Nanobody mutations at an interface with RidA

The target is the bacterial enamine deaminase RidA.

Target sequence: MGKKTLNPEGMPIPRGSYCQVAIAKPGRMVFIAGNTASDPEGNVVGVGDIRAQTRYTLEKLKRGVEAAGGTVQDIVSMTVFTTDARYHPAVNEVRREFLGSDFPTSTMVQIVALARPELLVEINAIAVVPESAVKDD

Starting nanobody, numbered sequentially along the chain: EVQLLESGGGLVQPGGSLRLSCAASGRISDMSALAWFRQAPGKERELVSEISKLGNTRYADSVKGRFTISRDNSKNTLYLQMNSLKPEDTAVYYCNALDELEYETVEYWGQGTLVTVSS

Predicted starting complex, target first:
């Protein structure tokens, strides 16, 4: 409800867990910092396991948007950094199951390194939480 | 290598129903997603519906509430139940399977089955 997704004519149909264009209704913009598979004690969850790290990272993004009163469906855009472009299909599969539908826009790129060598993926997000969810109706 | 073969297309009156089937030569339970696409004359191909490995479904807005995607892993078959059909549903319908492996994405396509909705 908070966003509409579309695939403009002439753009490739996305088969990954993203959309080409997301249009958000007016609402509160929520900026969620890049998150990785570090737990509150600083330990890396899922060492060597891109799927486990992606799932943990997405759970942290979910906590972030929920703290702002939204849901994962209110996320309109994600930027995904991986240490190896060959991980991108696995990230897409985990994200597909995590989000279910109404996927955000996405940039997914390989970078040289994350903050720690055990980290394989980092994701930030922008969400727009509809004002109607806060009203007395 | 996975081969996909659609069936169940045909001519139907507006308001009618059809059930498309897609038989696969490989195990569909291993695929990240299975989908139906369609291409109407003079139009670009579009996603109609998708079902993920764990059963999450999504639909194009134009078919929500009328079409239901499902699969039977034991019969290795994907289905599309199409109800309340409209002339704008006329298209060639394609079965698609997607496997998002750790180091590559593999996509398989069927040859298509024609659905014609006309009075």
């Amino acid at each position: 409800m908070g966003k509409k997704t579309l695939n403009p004519e002439g753009m490739p149909i996305p088969r990954g867990s993203y959309c080409q264009v997301a249009i958000a209704k007016p609402g509160r913009m929520v900026f969620i910092a890049g998150n990785t598979a570090s737990d509150p004690e600083g330990n890396v969850v899922g060492v060597g396991d891109i799927r486990a790290q992606t799932r943990y990272t997405l759970e942290k993004l979910k906590r972030g948007v929920e703290a702002a009163g939204g849901t994962v469906q209110d996320i309109v855009s994600m930027t995904v950094f991986t240490t190896d472009a060959r991980y991108h299909p696995a990230v897409n599969e985990v994200r597909r199951e995590f989000l279910g539908s109404d996927f955000p826009t996405s940039t997914m790129v390989q970078i040289v390194a994350l903050a720690r060598p055990e980290l394989l993926v980092e994701i930030n997000a922008i969400a727009v939480v509809p004002e109607s969810a806060v009203k007395d109706d | 290598e996975v081969q996909l073969l659609e069936s169940g297309g045909g001519l139907v009156q507006p308001g009618g129903s059809l059930r498309l089937s897609c038989a696969a030569s490989g195990r569909i339970s291993d695929m990240s997603a299975l989908a139906w696409f369609r291409q109407a004359p003079g139009k670009e191909r579009e996603l109609v519906s998708e079902i993920s490995k764990l059963g999450n479904t999504r639909y194009a807005d134009s078919v929500k509430g009328r079409f239901t995607i499902s699969r039977d892993n034991s019969k290795n078959t994907l289905y599309l139940q199409m109800n309340s059909l409209k002339p704008e549903d006329t298209a060639v319908y394609y079965c698609n399977a997607l496997d998002e492996l750790e180091y590559e994405t593999v996509e398989y396509w069927g040859q298509g089955t024609l659905v014609t909705v006309s009075s």

All structures and changes in binding described here are computed predictions, and none has been measured.

1. Problem: Binder Leu54 in CDR2 rests against target Glu97 and hydrogen-bonds to it through the backbone. What does p.Leu54Val do? Solution: The mutation is predicted to be deleterious, so the starting design remains the incumbent, the best so far. Valine still touches Glu97, but the backbone bond disappears, as does a bond from binder Asn56 to Glu97. Branching close to the backbone may shift the loop.

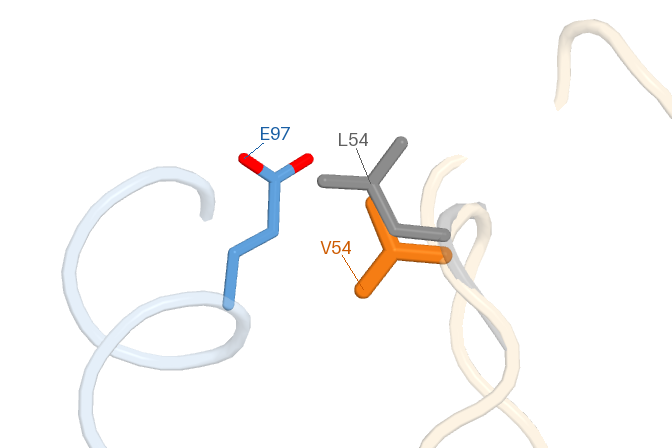
The p.Leu54Val site, with the old side chain gray, the new one orange and target Glu97 blue. Dashes in these pictures mark polar contacts in a single prediction; only those that persist from model to model count as bonds in the text.

2. Problem: Binder Arg58 in CDR2 lies against target Phe103 and near the like-charged target Arg15, which CDR3 Leu98 touches. How does p.Arg58Tyr + p.Leu98Asp fare? Solution: The pair is predicted to be very harmful and is discarded. No reliable binding arrangement emerges. Aspartate could in principle pair with Arg15, but losing leucine's packing may cost more; neither mutation can be blamed separately.

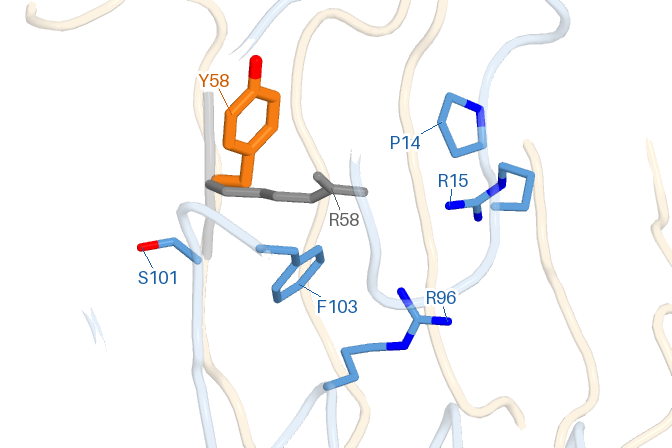
Mutation p.Arg58Tyr laid onto the incumbent's pose, near target Arg15, Ser101 and Phe103.

3. Problem: Binder Leu101 in CDR3 only grazes target Arg51, Pro89 and Ala90. What follows from p.Leu101Pro? Solution: Predicted to be beneficial, this variant becomes the incumbent. Proline grazes the same residues, so the contacts do not explain the gain.

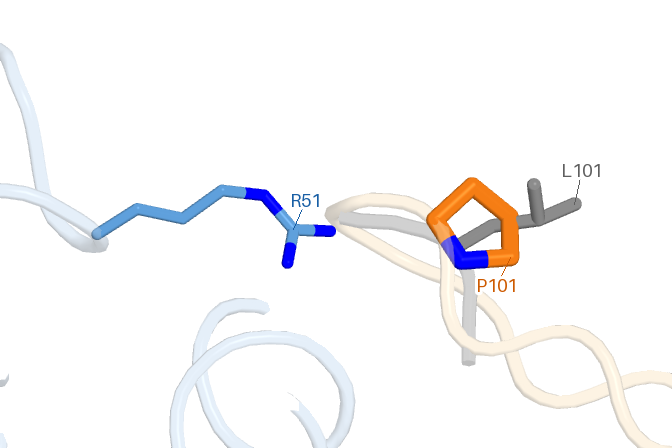
Mutation p.Leu101Pro beside target Arg51.

4. Problem: Binder Ser32 in CDR1 sits against target Glu93 and hydrogen-bonds to it. What is the effect of p.Ser32Ile? Solution: It is predicted to be strongly deleterious, and serine stays. The complex cannot be modelled with confidence. Isoleucine has no hydroxyl to offer the carboxylate and probably crowds a site suited to a small polar residue.

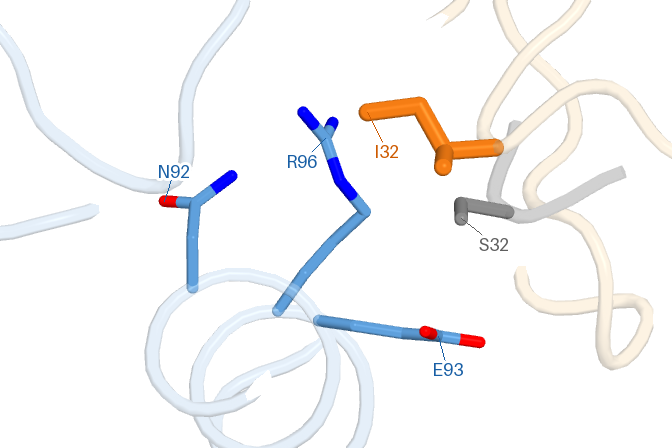
Mutation p.Ser32Ile with target Asn92, Glu93 and Arg96.

5. Problem: Binder Lys53 in CDR2 forms a salt bridge with target Glu93 and a backbone hydrogen bond to target Glu97. CDR3 Tyr103 touches target Arg86 and Tyr87, bonding backbone to backbone with the former. What happens with p.Lys53Tyr + p.Tyr103Phe? Solution: The incumbent stands, as the variant is predicted to be very harmful. Its placement is uncertain. Removing lysine's charge beside an acidic patch is a plausible cause, though the lost Tyr103 hydroxyl could also matter.

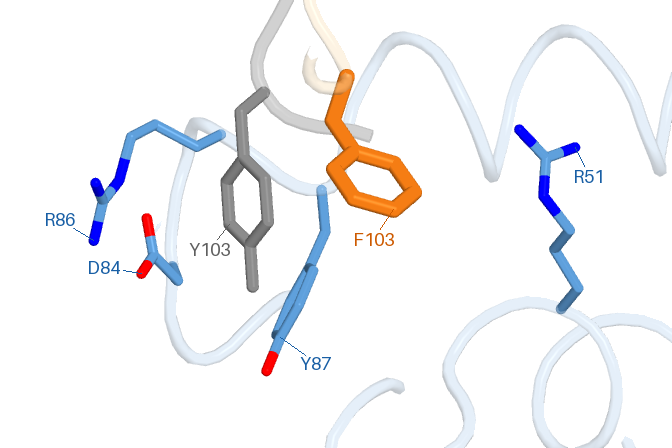
Mutation p.Tyr103Phe superposed on the incumbent's pose, near target Arg86 and Tyr87.

6. Problem: Binder Glu100 in CDR3 forms a salt bridge with target Arg96. It also hydrogen-bonds to the target's Arg51 and Glu93 backbone and lies along Pro89, Asn92 and Glu93, the partner of binder Ser32. How does p.Ser32Lys + p.Glu100His compare? Solution: This combination is predicted to be severely deleterious and is dropped. No dependable complex results. Although both mutations look electrostatically suited to Glu93, they remove a hydroxyl and the charge facing Arg96, and either loss may be responsible.

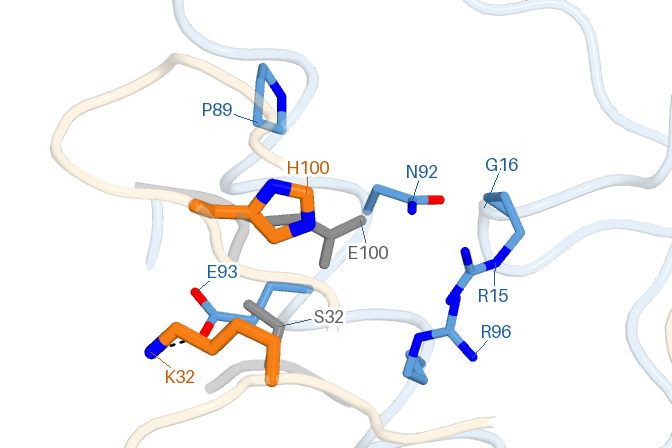
Mutations p.Ser32Lys + p.Glu100His among target Pro89, Asn92, Glu93 and Arg96.

7. Problem: Binder Glu50 in CDR2 forms salt bridges with target Arg15 and Arg96. What does p.Glu50Asp change? Solution: The mutation is predicted to be harmful, so glutamate remains. Aspartate pairs only with Arg15. It has the same charge but is one methylene shorter, apparently too short to reach Arg96 as well.

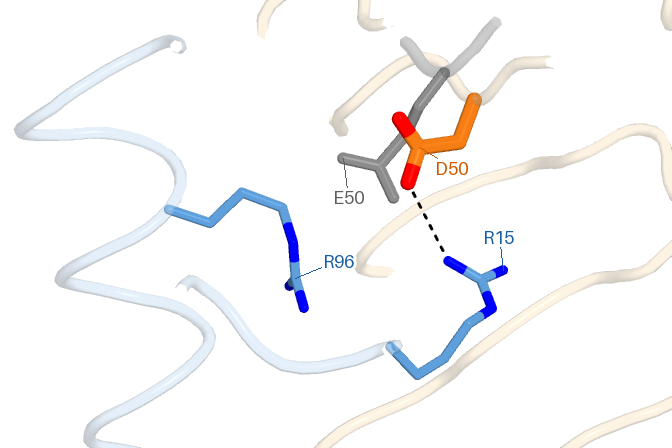
Mutation p.Glu50Asp with target Arg15 and Arg96.

8. Problem: Binder Ala35 in CDR1 scarcely reaches target Arg15. What comes of p.Ala35Thr? Solution: Threonine is predicted to be helpful and joins Pro101 in the incumbent. It hydrogen-bonds to Arg15. The gain probably comes from placing a hydroxyl near the arginine, where alanine offers only a methyl group.

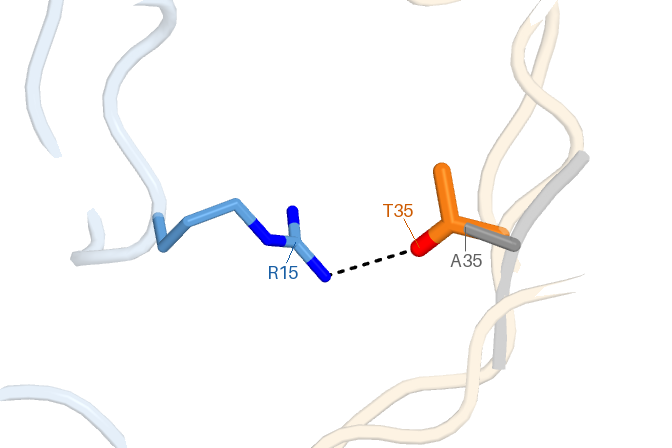
Mutation p.Ala35Thr beside target Arg15.

9. Problem: In the binder's CDR3, Pro101 brushes target Arg51 and Pro89, and Glu104 also brushes Pro89. How does p.Pro101Gly + p.Glu104Lys fare? Solution: Together they are predicted to be beneficial, and both are carried forward. Their contacts stay marginal, with Gly101 also skimming target Ala90. Binder Asp99 is no longer close to the like-charged target Glu93, while binder Tyr103 loses its backbone bond to target Arg86. The loop may settle with less repulsion, but neither mutation can be credited alone.

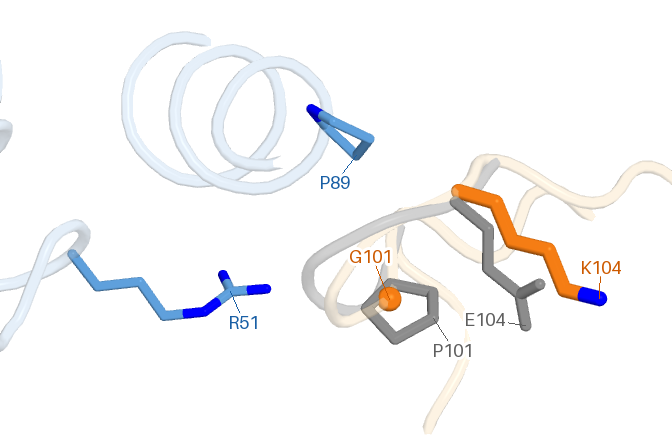
Mutations p.Pro101Gly + p.Glu104Lys near target Arg51 and Pro89.

10. Problem: Binder Arg58 leans on target Ser101 and Phe103, close to the positive charge of target Arg15. What results from p.Arg58Asn? Solution: The exchange is predicted to be deleterious and is not kept. Asparagine hardly reaches Ser101 and leaves Phe103, while binder Asn56 loses its bond to the target Glu97 backbone. Packing by the long arginine seems to outweigh any repulsion.

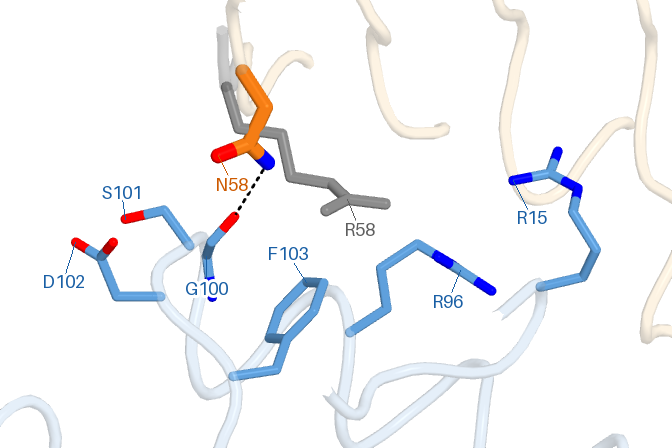
Mutation p.Arg58Asn with target Arg15, Ser101 and Phe103.

11. Problem: Binder Ser52 in CDR2 contacts target Arg96 and hydrogen-bonds to target Glu97. What does p.Ser52Gly do? Solution: Glycine is predicted to be very harmful and is rejected. It makes no consistent target contact, and binder Lys53, Leu54 and Asn56 all lose hydrogen bonds to Glu97. Serine probably organizes the whole turn around that glutamate.

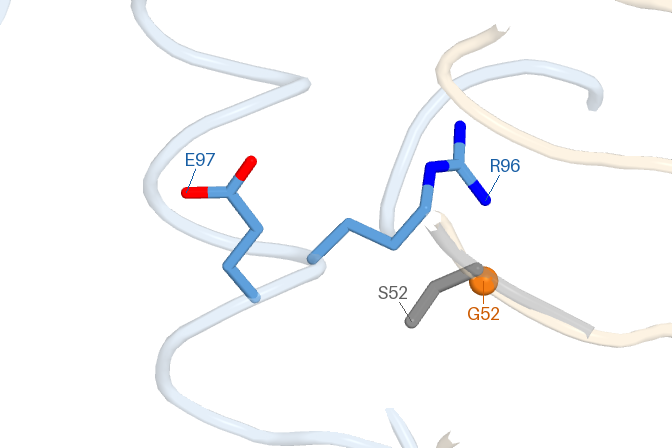
Mutation p.Ser52Gly beside target Arg96 and Glu97.

12. Problem: Binder Asn96 in CDR3 hydrogen-bonds to target Arg15. What is expected of p.Asn96Gly? Solution: It is predicted to be strongly deleterious, leaving the incumbent unchanged. The nanobody finds no convincing placement. Glycine removes a polar partner for Arg15 and may also loosen the base of CDR3.

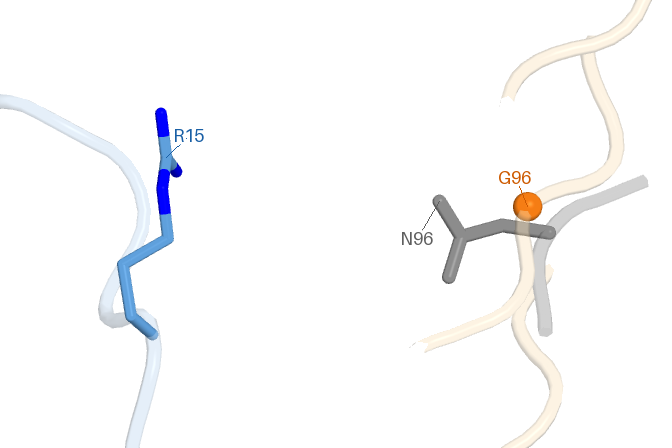
Binder mutation p.Asn96Gly with target Arg15.

13. Problem: In the binder's CDR3, Gly101 lightly touches target Arg51, Pro89 and Ala90, and Thr105 just reaches Pro89. How does p.Gly101Val + p.Thr105Met compare? Solution: The pair is predicted to be harmful and is set aside. Methionine gains packing against target Arg15, while valine skims only Pro89 and Ala90. These contacts do not clearly explain the loss.

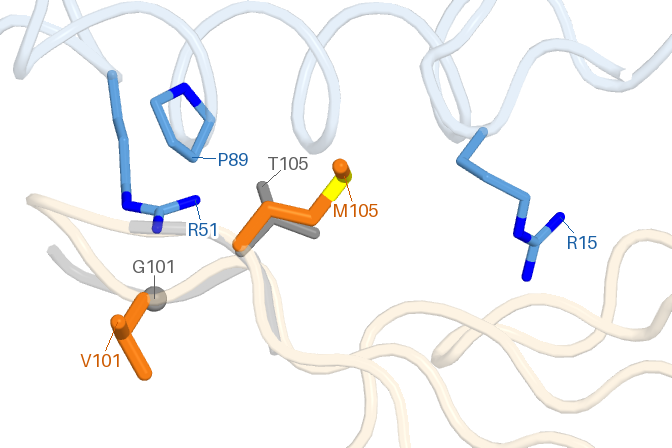
Mutations p.Gly101Val + p.Thr105Met with target Arg15, Arg51 and Pro89.

14. Problem: Binder Ser32 still touches and hydrogen-bonds to target Glu93. What does p.Ser32Lys do alone? Solution: Lysine is predicted to be severely deleterious, so serine is retained. As with isoleucine, no trustworthy complex emerges, suggesting that small size and a hydroxyl matter more than complementary charge. This mutation could account for variant 6, leaving the effect of His100 unknown.

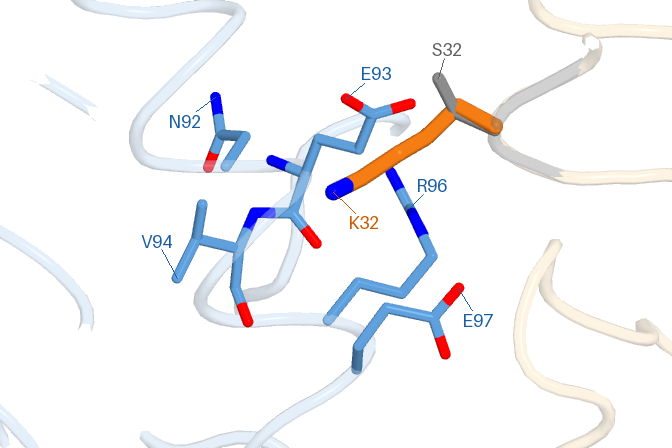
Mutation p.Ser32Lys laid onto the incumbent's pose, near target Glu93, Arg96 and Glu97.

15. Problem: Binder Asn56 in CDR2 hydrogen-bonds to target Glu97 and touches target Gly100. Binder Glu100 pairs with target Arg96 while lying near target Glu93. What follows from p.Asn56Arg + p.Glu100Arg? Solution: Predicted to be very harmful, the variant is discarded. Its binding geometry is unresolved. Charge reversal beside Arg96 or added bulk beside Glu97 could be responsible.

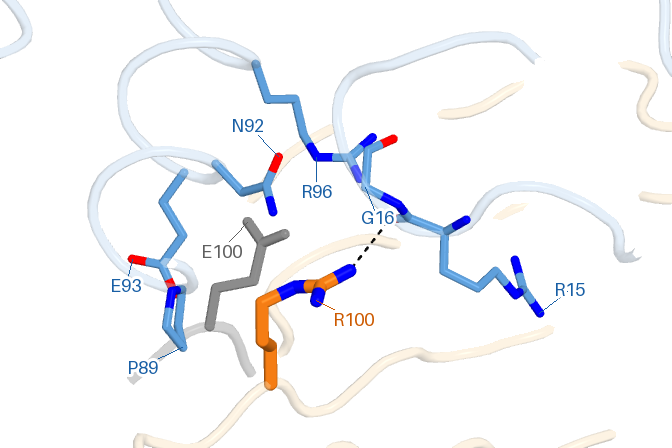
Mutation p.Glu100Arg among target Pro89, Asn92, Glu93 and Arg96.

16. Problem: Binder Leu54 contacts target Glu97 through packing and a backbone hydrogen bond, and binder Lys104 grazes target Pro89. What is the effect of p.Leu54Phe + p.Lys104Glu? Solution: The pair is predicted to be strongly deleterious, and the incumbent holds. Phenylalanine spreads over target Glu93, Arg96 and Glu97 but loses the backbone bond, while Glu104 still grazes Pro89. Binder Ser52 loses its bond to Glu97, and binder Ala33 and Glu44 lose packing with target Arg96 and Glu9, respectively. The ring may displace CDR2, although the restored negative charge could contribute.

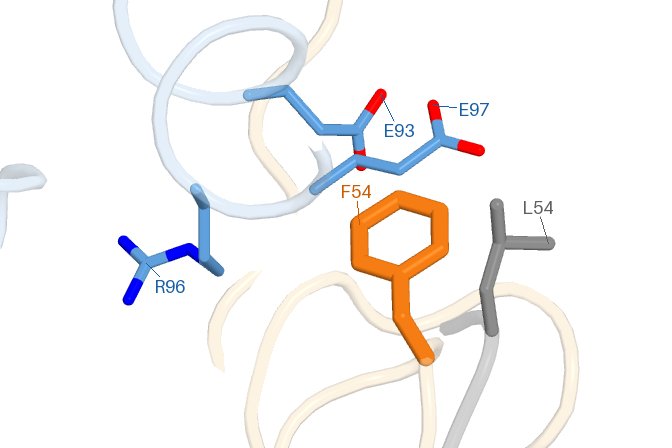
Mutation p.Leu54Phe with target Glu93, Arg96 and Glu97.

The best design is variant 9, carrying p.Ala35Thr + p.Leu101Gly + p.Glu104Lys, a combination predicted to be highly beneficial relative to the start. Its interface is modelled with confidence.

Final sequence: EVQLLESGGGLVQPGGSLRLSCAASGRISDMSALTWFRQAPGKERELVSEISKLGNTRYADSVKGRFTISRDNSKNTLYLQMNSLKPEDTAVYYCNALDEGEYKTVEYWGQGTLVTVSS

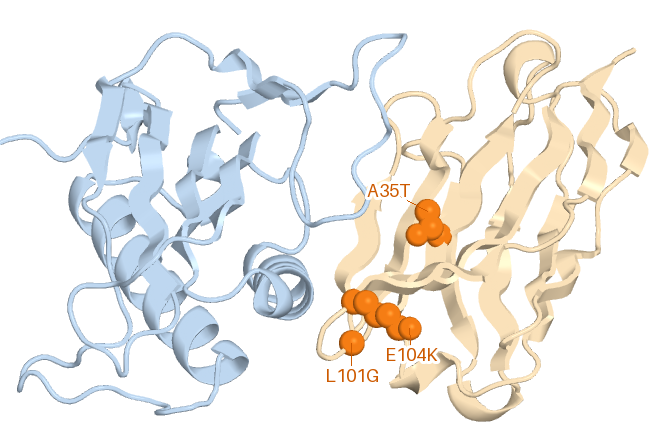
The final complex, with the target pale blue, the binder pale orange and the side chains that differ from the start as orange spheres.

The predictions favor a binder that surrounds target Arg15 and Arg96 with acidic and polar groups: full-length glutamate at 50, hydrogen-bonding Thr35 and Asn96, and probably Glu100, which is never mutated alone. Facing target Glu93 and Glu97, they favor small hydroxyl-bearing residues at binder positions 32 and 52 and leucine at 54, with less direct support for Lys53 and Asn56. Binder position 58 appears to need arginine's reach toward target Phe103, while peripheral positions 101 and 104 leave room for adjustment. The predictions argue against enlarging residue 32, shortening 50 or 58, placing glycine at 52 or 96, or disturbing the CDR2 hydrogen bonds around target Glu97.